Side-chain changes in a minibinder against a scytalone dehydratase-like protein

The target is a scytalone dehydratase-like domain-containing protein from Dikarya.

Target sequence: MASQQPTFQDVLGCQEALYEWAESYDTKDWDRLAKCIAPTLRIDYRSFLDKLWEAMAADEFIQMASSPHFLGNKRIKTQHFVGGAVRWTKTSDTDMVGYHQMRVAHQKYEDEELTRVAVKGHAHGMATVQYRKVDGTWKFAGIEPGIRWSEYDYDKIFQPDGTA

Starting binder sequence: SLLERLIEEVLAVIAEPNPDFRRINAILKRIADLIADSKPALWLFIQFVIYKLERYDADPNDETERDAEKALSAVGHELGKLLAELRRARQ

The predicted pose of the binder on its target:
Amino acid sequence: MASQQPTFQDVLGCQEALYEWAESYDTKDWDRLAKCIAPTLRIDYRSFLDKLWEAMAADEFIQMASSPHFLGNKRIKTQHFVGGAVRWTKTSDTDMVGYHQMRVAHQKYEDEELTRVAVKGHAHGMATVQYRKVDGTWKFAGIEPGIRWSEYDYDKIFQPDGTA
Amino acid sequence: SLLERLIEEVLAVIAEPNPDFRRINAILKRIADLIADSKPALWLFIQFVIYKLERYDADPNDETERDAEKALSAVGHELGKLLAELRRARQ
């Protein structure tokens, strides 16, 4: 086993990267997202979309997150609530994994005035998050969501719509 | 190219009076496989479309039909844009 014991500073740095990722998503601040992610990311959607990107480029990850078919849709508000990790694994001086509870609240509004809710849906579960130390700073470097259950009309949140 | 032909084929099936959703999904899955690494945002969007068509097949009603029709309209627009891009790259 090649794991190492994480320091307190390792854990704090990874927690900061995770909260920056979540806050960037929830405020749709894509410049902020760019500052907290690694140059390449391991994006593991096999639990629900049967797809793994071993090394997605950071700018492609941002384009996916900011797509008008995803979180770039200004009518969708979210909160990515992330727990502190229940377990940390340090696999090298520059590589950490955190195992987090996560829930994500979603509301999709009828228009961009954000006054009347059209759909709501929430996902609950776990996230395994990878972190990489880049130039002395821990960055968000990957995610494997583990959705255990969802409520309300979660399947309609990112439903394609023909017009805004 | 194979990608161009698949896009042309799926757009033609979408334009039929009663589109065959299972055939559309089969073609969309092949398109998704070809673009997964180069266009992950489009790949993800295609997964949402596939899901909506599968929901209609599993539980046909007015709501799932309306959802599927919106999904087809949206993917038709996105794939039309990709097809135009691919044709320009060949010129």

All structures and binding effects here are computed predictions, not measurements.

I'd call Ala41→Met/Trp43→Val/Phe48→Val, all in binder helix 3, a heavy loser for predicted binding against the template (the best design so far, here the starting binder). The original residues touch target Met64, Leu49/Lys51/Trp53 and Phe158/Pro160, respectively. The variant cannot be placed reliably, so I can only infer that shrinking the aromatics costs hydrophobic contact; Met41 could also contribute.

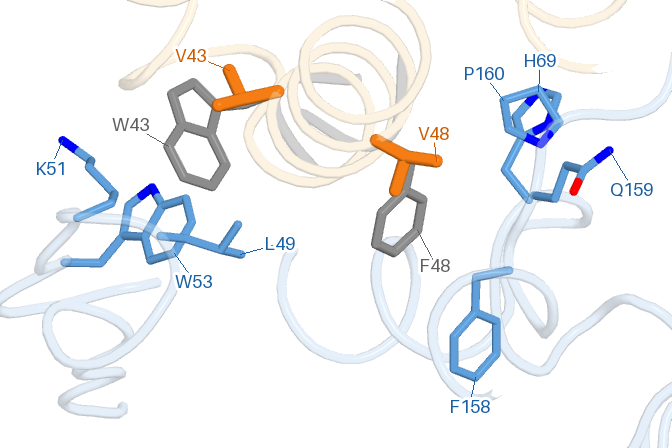
Phe48→Val/Trp43→Val laid onto the template's pose, with old side chains gray, new ones orange, and target residues including Trp53 and Phe158 blue. In every panel, a dashed line is a polar contact in that particular model; some don't hold up in repeat predictions, and the text doesn't count them.

Flagging Leu44→Ala/Arg55→Glu/Glu78→Leu, in helices 3 and 4: probably indistinguishable from the template in predicted binding, so it is not kept. Binder residue 44 moves from target Met64 to Phe70, while 55 loses its salt bridge to target Asp155 and 78 its hydrogen bond to target His69. The binder shifts, and a new backbone hydrogen bond between its Ala41 and target Glu60 may help compensate.

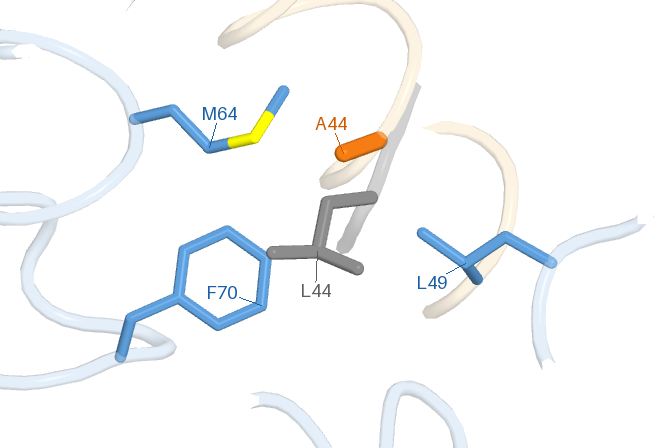
Leu44→Ala beside target Leu49, Met64 and Phe70.

Bottom line on Phe45→Ile/Asp67→His/Glu78→Lys: predicted binding is essentially unaffected, and the template stays. In helix 3, Phe45 lies against target His69 and Pro160, whereas Ile only grazes His69. In helix 4, residue 67 remains marginal and Lys78 drops the hydrogen bond to target His69. The pose again shifts, bringing binder Phe48 onto that histidine, which may offset the losses.

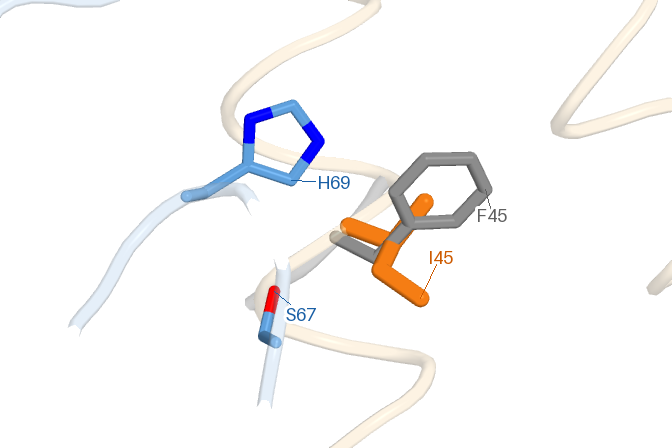
Phe45→Ile near target Ser67 and His69, with the old binder laid onto the new pose.

Introduced into the template, Gln47→Lys/Lys52→Ala/Ala71→Glu produces a large gain in predicted binding, and all three changes carry forward. In helix 3, residue 47 lets go of target Leu49, and 52 gives up hydrogen bonds to target Asp155 and Gln159. In helix 4, residue 71 trades contact with target Pro160 for a hydrogen bond to His69, a natural partner for a carboxylate. The binder resettles with its Ala41 bonded to target Glu60 and its Leu44 reaching target Leu49. No single change can take the credit.

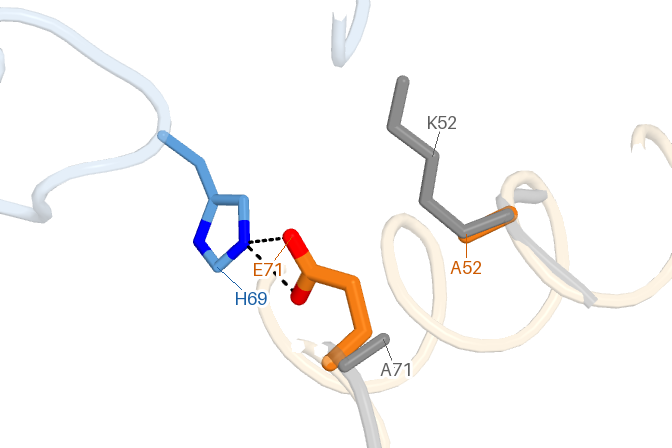
Lys52→Ala/Ala71→Glu and target His69, with the old binder laid onto the new pose.

I'd call Ala36→Ile/Pro40→Phe/Glu63→Arg a predicted loser by a wide margin. In the template, Ala36 in helix 2 makes a backbone hydrogen bond to target Trp53, and Pro40 in helix 3 nestles against target Trp53, Met56 and Glu60. Glu63 in helix 4 is peripheral. No dependable pose emerges, so crowding around target Trp53 is only a guess.

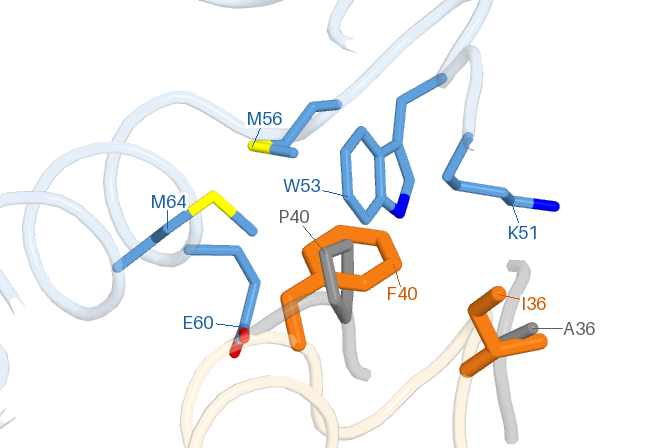
Pro40→Phe/Ala36→Ile with target Lys51, Trp53, Met56 and Glu60.

Flagging Leu44→Tyr/Glu71→Ala: predicted to be looser than the template. Tyr44 keeps target Leu49 and Met64 and adds target Tyr45 and Phe70, while Ala71 leaves target His69 for Pro160. The pose moves, separating binder Phe48 from target His69. The larger ring reaches more of the target without necessarily fitting better, though the two changes cannot be disentangled.

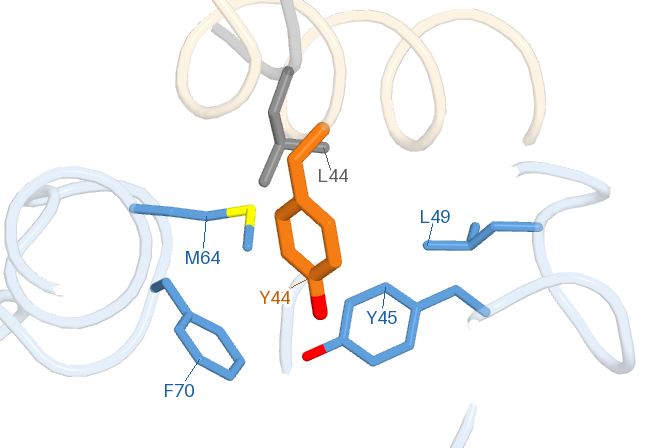
Leu44→Tyr among target Tyr45, Leu49, Met64 and Phe70.

Bottom line on Leu44→Met/Arg55→Gln/Glu71→Leu: poorer predicted binding. Flexible Met44 extends to target Phe70, residue 55 stays at the fringe, and Leu71, whose side chain cannot hydrogen-bond to target His69, rests on target Pro160. The binder gains contact with target Phe158 but loses the bond between its Ala41 and target Glu60, apparently a poor trade in this combination.

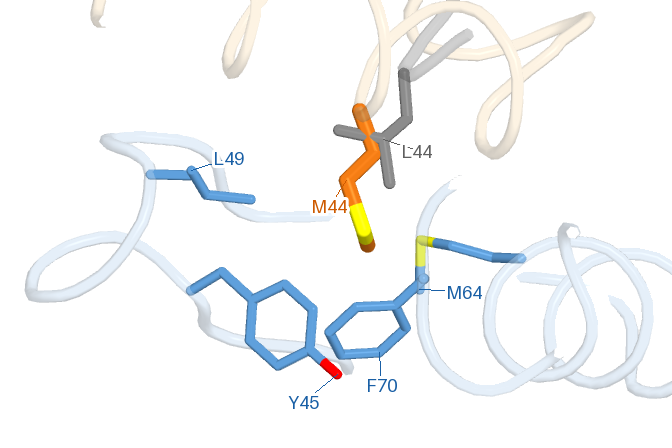
Leu44→Met with target Tyr45, Leu49, Met64 and Phe70.

Introduced into the template, Leu44→Arg/Lys70→His produces a large loss in predicted binding. Arg44 lies among target Leu49, Met64 and Phe70, greasy surroundings that probably suit a charge badly. In helix 4, His70 also lacks the hydrogen bond that lysine makes to the backbone of target Thr163, so either change could be responsible.

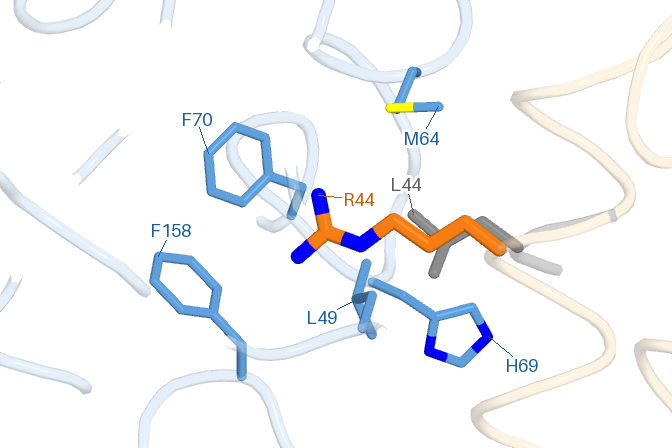
Leu44→Arg near target Leu49, Met64, Phe70 and Phe158.

I'd call Ala36→Glu/Pro40→Ile/Arg55→Ile a big loser for modelled binding. Locally it looks attractive: Glu36 adds a salt bridge to target Lys51, Ile40 keeps proline's partners and adds a backbone hydrogen bond to target Glu60, and residue 55 still only brushes target Pro160. However, binder Ala41 loses its hold on target Glu60 and Met64, suggesting that the changes disturb how the start of helix 3 sits.

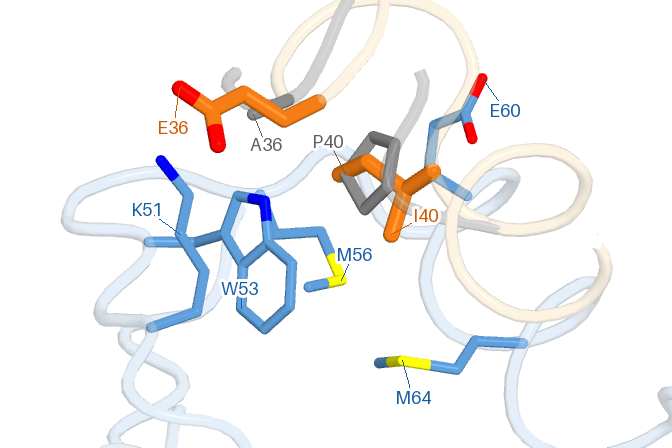
Pro40→Ile/Ala36→Glu beside target Lys51, Trp53, Glu60 and Met64.

Flagging Ala36→Leu/Trp43→Val/Glu63→Thr: expected to be far looser than the template. There is no trustworthy pose to inspect. Valine probably cannot cover target Leu49, Lys51 and Trp53 as the broad tryptophan ring does, and Leu36 may crowd the backbone contact with target Trp53.

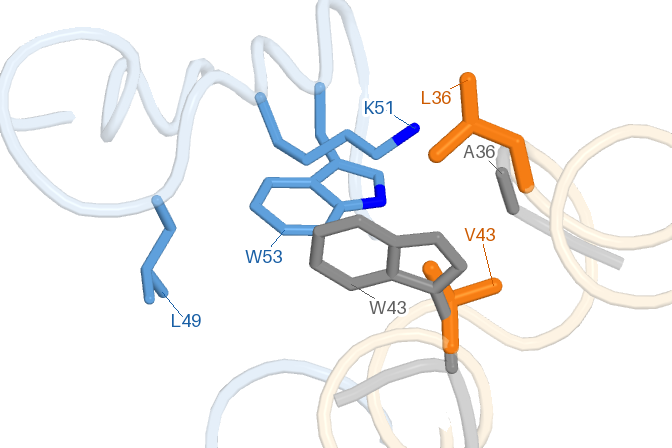
Ala36→Leu/Trp43→Val with target Leu49, Lys51 and Trp53.

Bottom line on Asp37→Met/Leu44→Val/Phe48→Ile: much poorer computed binding. In helix 2, residue 37 exchanges its salt bridge with target Lys51 for contact with target Trp53. Val44 keeps target Met64 but loses Leu49, and Ile48 keeps target His69 but loses Pro160. The missing charge pair and the shorter reach of these branched side chains are both plausible causes.

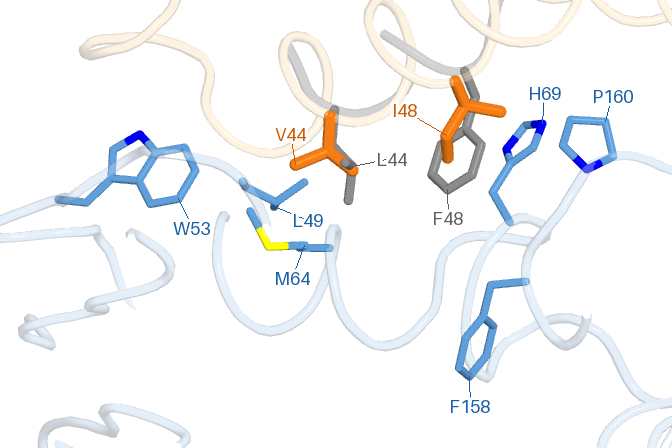
Leu44→Val/Phe48→Ile near target Leu49, Met64, His69 and Pro160.

Introduced into the template, Ala36→Met/Asp67→Met/Glu71→Arg produces a steep loss in predicted binding. Beforehand, Ala36 bonds to target Trp53, Asp67 lies against target Pro160 and Gly162, and Glu71 bonds to target His69. The variant's placement is too uncertain to explain the result, although added bulk and the charge reversal at 71 are suspects.

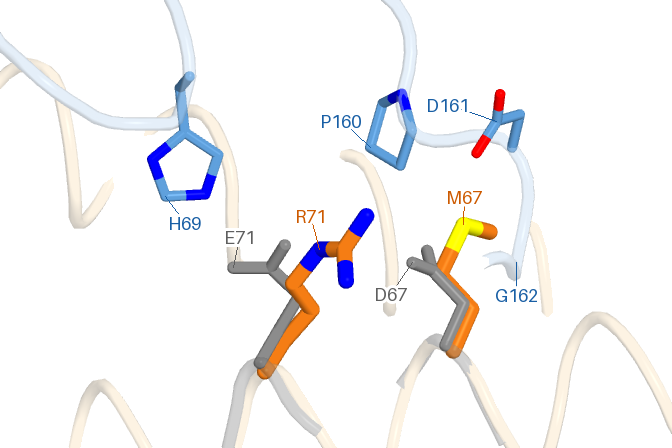
Glu71→Arg/Asp67→Met laid onto the template's pose, with target His69, Pro160, Asp161 and Gly162.

I'd call Glu71→Ala/Ser73→Glu a winner for predicted binding, and it becomes the template. Ala71 returns from target His69 to Pro160. Further along helix 4, where serine has no lasting contact, the longer Glu73 hydrogen-bonds to target Thr163. The pose shifts, restoring binder Phe45 to target Pro160 and binder Phe48 to target Phe158. Glu71 is evidently dispensable, and since the same reversion loses alongside Leu44→Tyr, the accompanying change seems to decide the outcome.

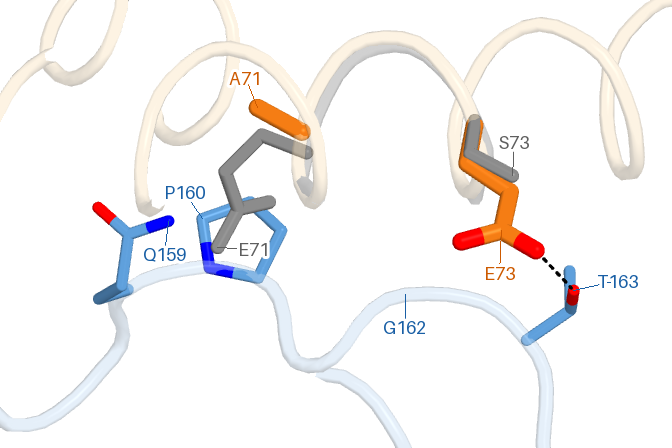
Glu71→Ala/Ser73→Glu near target Pro160, Gly162 and Thr163, with the old binder laid onto the new pose.

Flagging Phe45→Met/Ala52→Gly/Ala71→Lys: modelled as much looser than the template. Met45 keeps target His69 and Pro160, Lys71 adds a hydrogen bond to target Gln159, and Gly52 gives up only glancing contacts. Elsewhere, binder Leu44 loses target Met64, and binder Phe48 loses target Phe70 and Pro160. That weakened packing may be the cost, and glycine could also destabilize helix 3.

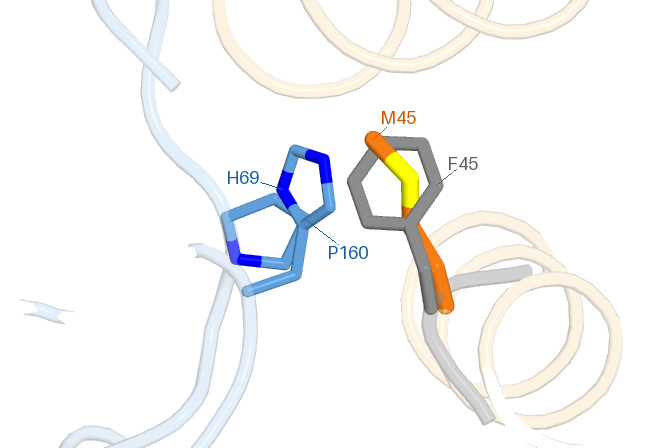
Phe45→Met beside target His69 and Pro160.

Bottom line on Trp43→Phe/Leu44→Gln/Glu54→Asp, all in helix 3: improved predicted binding, so these changes carry forward. Phe43 releases target Leu49 but keeps an aromatic face against target Lys51 and Trp53. Gln44 retains target Met64 and Phe70, picks up Leu49, and hydrogen-bonds to the Met64 backbone. A neutral amide may suit this spot by satisfying a backbone group without burying a charge. Residue 54 has no stable target contact either way, and no change is tested alone.

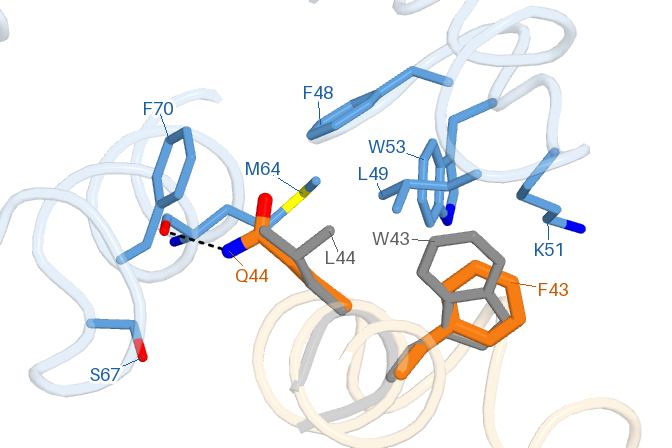
Leu44→Gln/Trp43→Phe among target Leu49, Lys51, Trp53, Met64 and Phe70.

Introduced into the template, Phe45→Ser/Arg55→His produces a large loss in expected binding. Little Ser45 still touches target His69 but no longer reaches Pro160. His55 keeps the hydrogen bond to target Gln159 but loses arginine's bond to the target Asp155 backbone. Binder Phe48 also parts from target Phe48 and Phe70, so the shorter side chains may loosen their surroundings too.

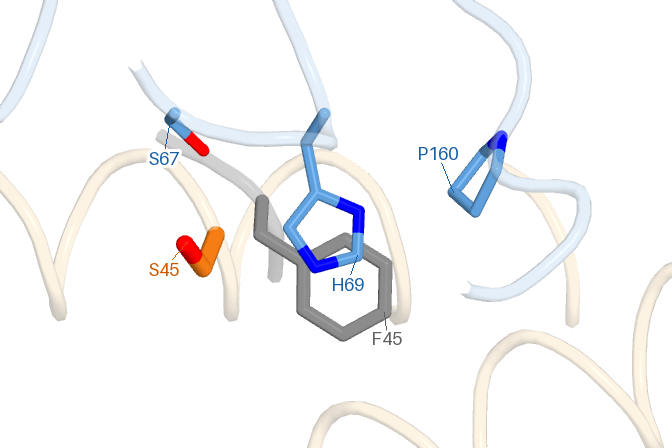
Phe45→Ser near target Ser67, His69 and Pro160.

The best design overall carries Trp43→Phe/Leu44→Gln/Gln47→Lys/Lys52→Ala/Glu54→Asp/Ser73→Glu, with residue 71 back at alanine. It is predicted to bind far better than the starting binder, with a confidently modelled interface.

Final binder sequence: SLLERLIEEVLAVIAEPNPDFRRINAILKRIADLIADSKPALFQFIKFVIYALDRYDADPNDETERDAEKALEAVGHELGKLLAELRRARQ

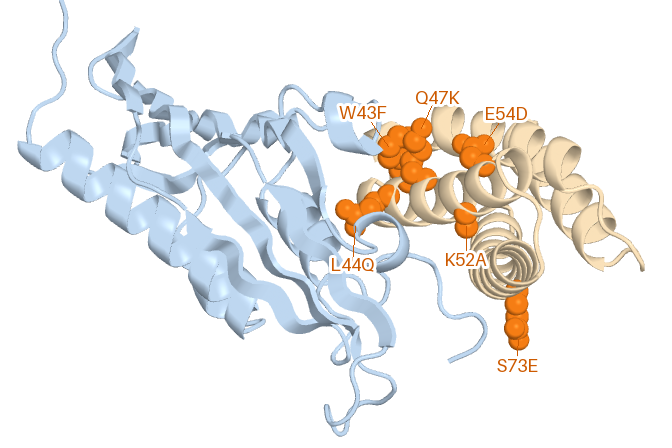
The whole final complex, with the target pale blue, the binder pale orange, and side chains that differ from the start as orange spheres.

The predictions favor an interface carried by binder helix 3. It has an aromatic at 43 against target Lys51 and Trp53, phenylalanine at 45 against target His69 and Pro160, and phenylalanine at 48 among target Phe48, Phe70, Phe158 and Pro160. At 44, the favored design uses glutamine, which both packs and bonds to the target backbone. Binder Ala36, Pro40 and Ala41 stay compact, and Asp37 pairs with target Lys51.

Toward the target's C-terminal end, the favored contacts are largely polar: binder Arg55 to target Asp155 and Gln159, binder Glu63 to target Lys156, and binder Lys70 and Glu73 alongside target Gly162 and Thr163. Position 71 accommodates alanine or glutamate, depending on the pose.

The predictions argue against bulk at binder positions 36 and 40, valine at 43, arginine at 44, and short branched residues at 48. Every variant combines changes, so treat these as leads. Judge any new contact by what it displaces, since several variants gain a bond and are still predicted to bind worse.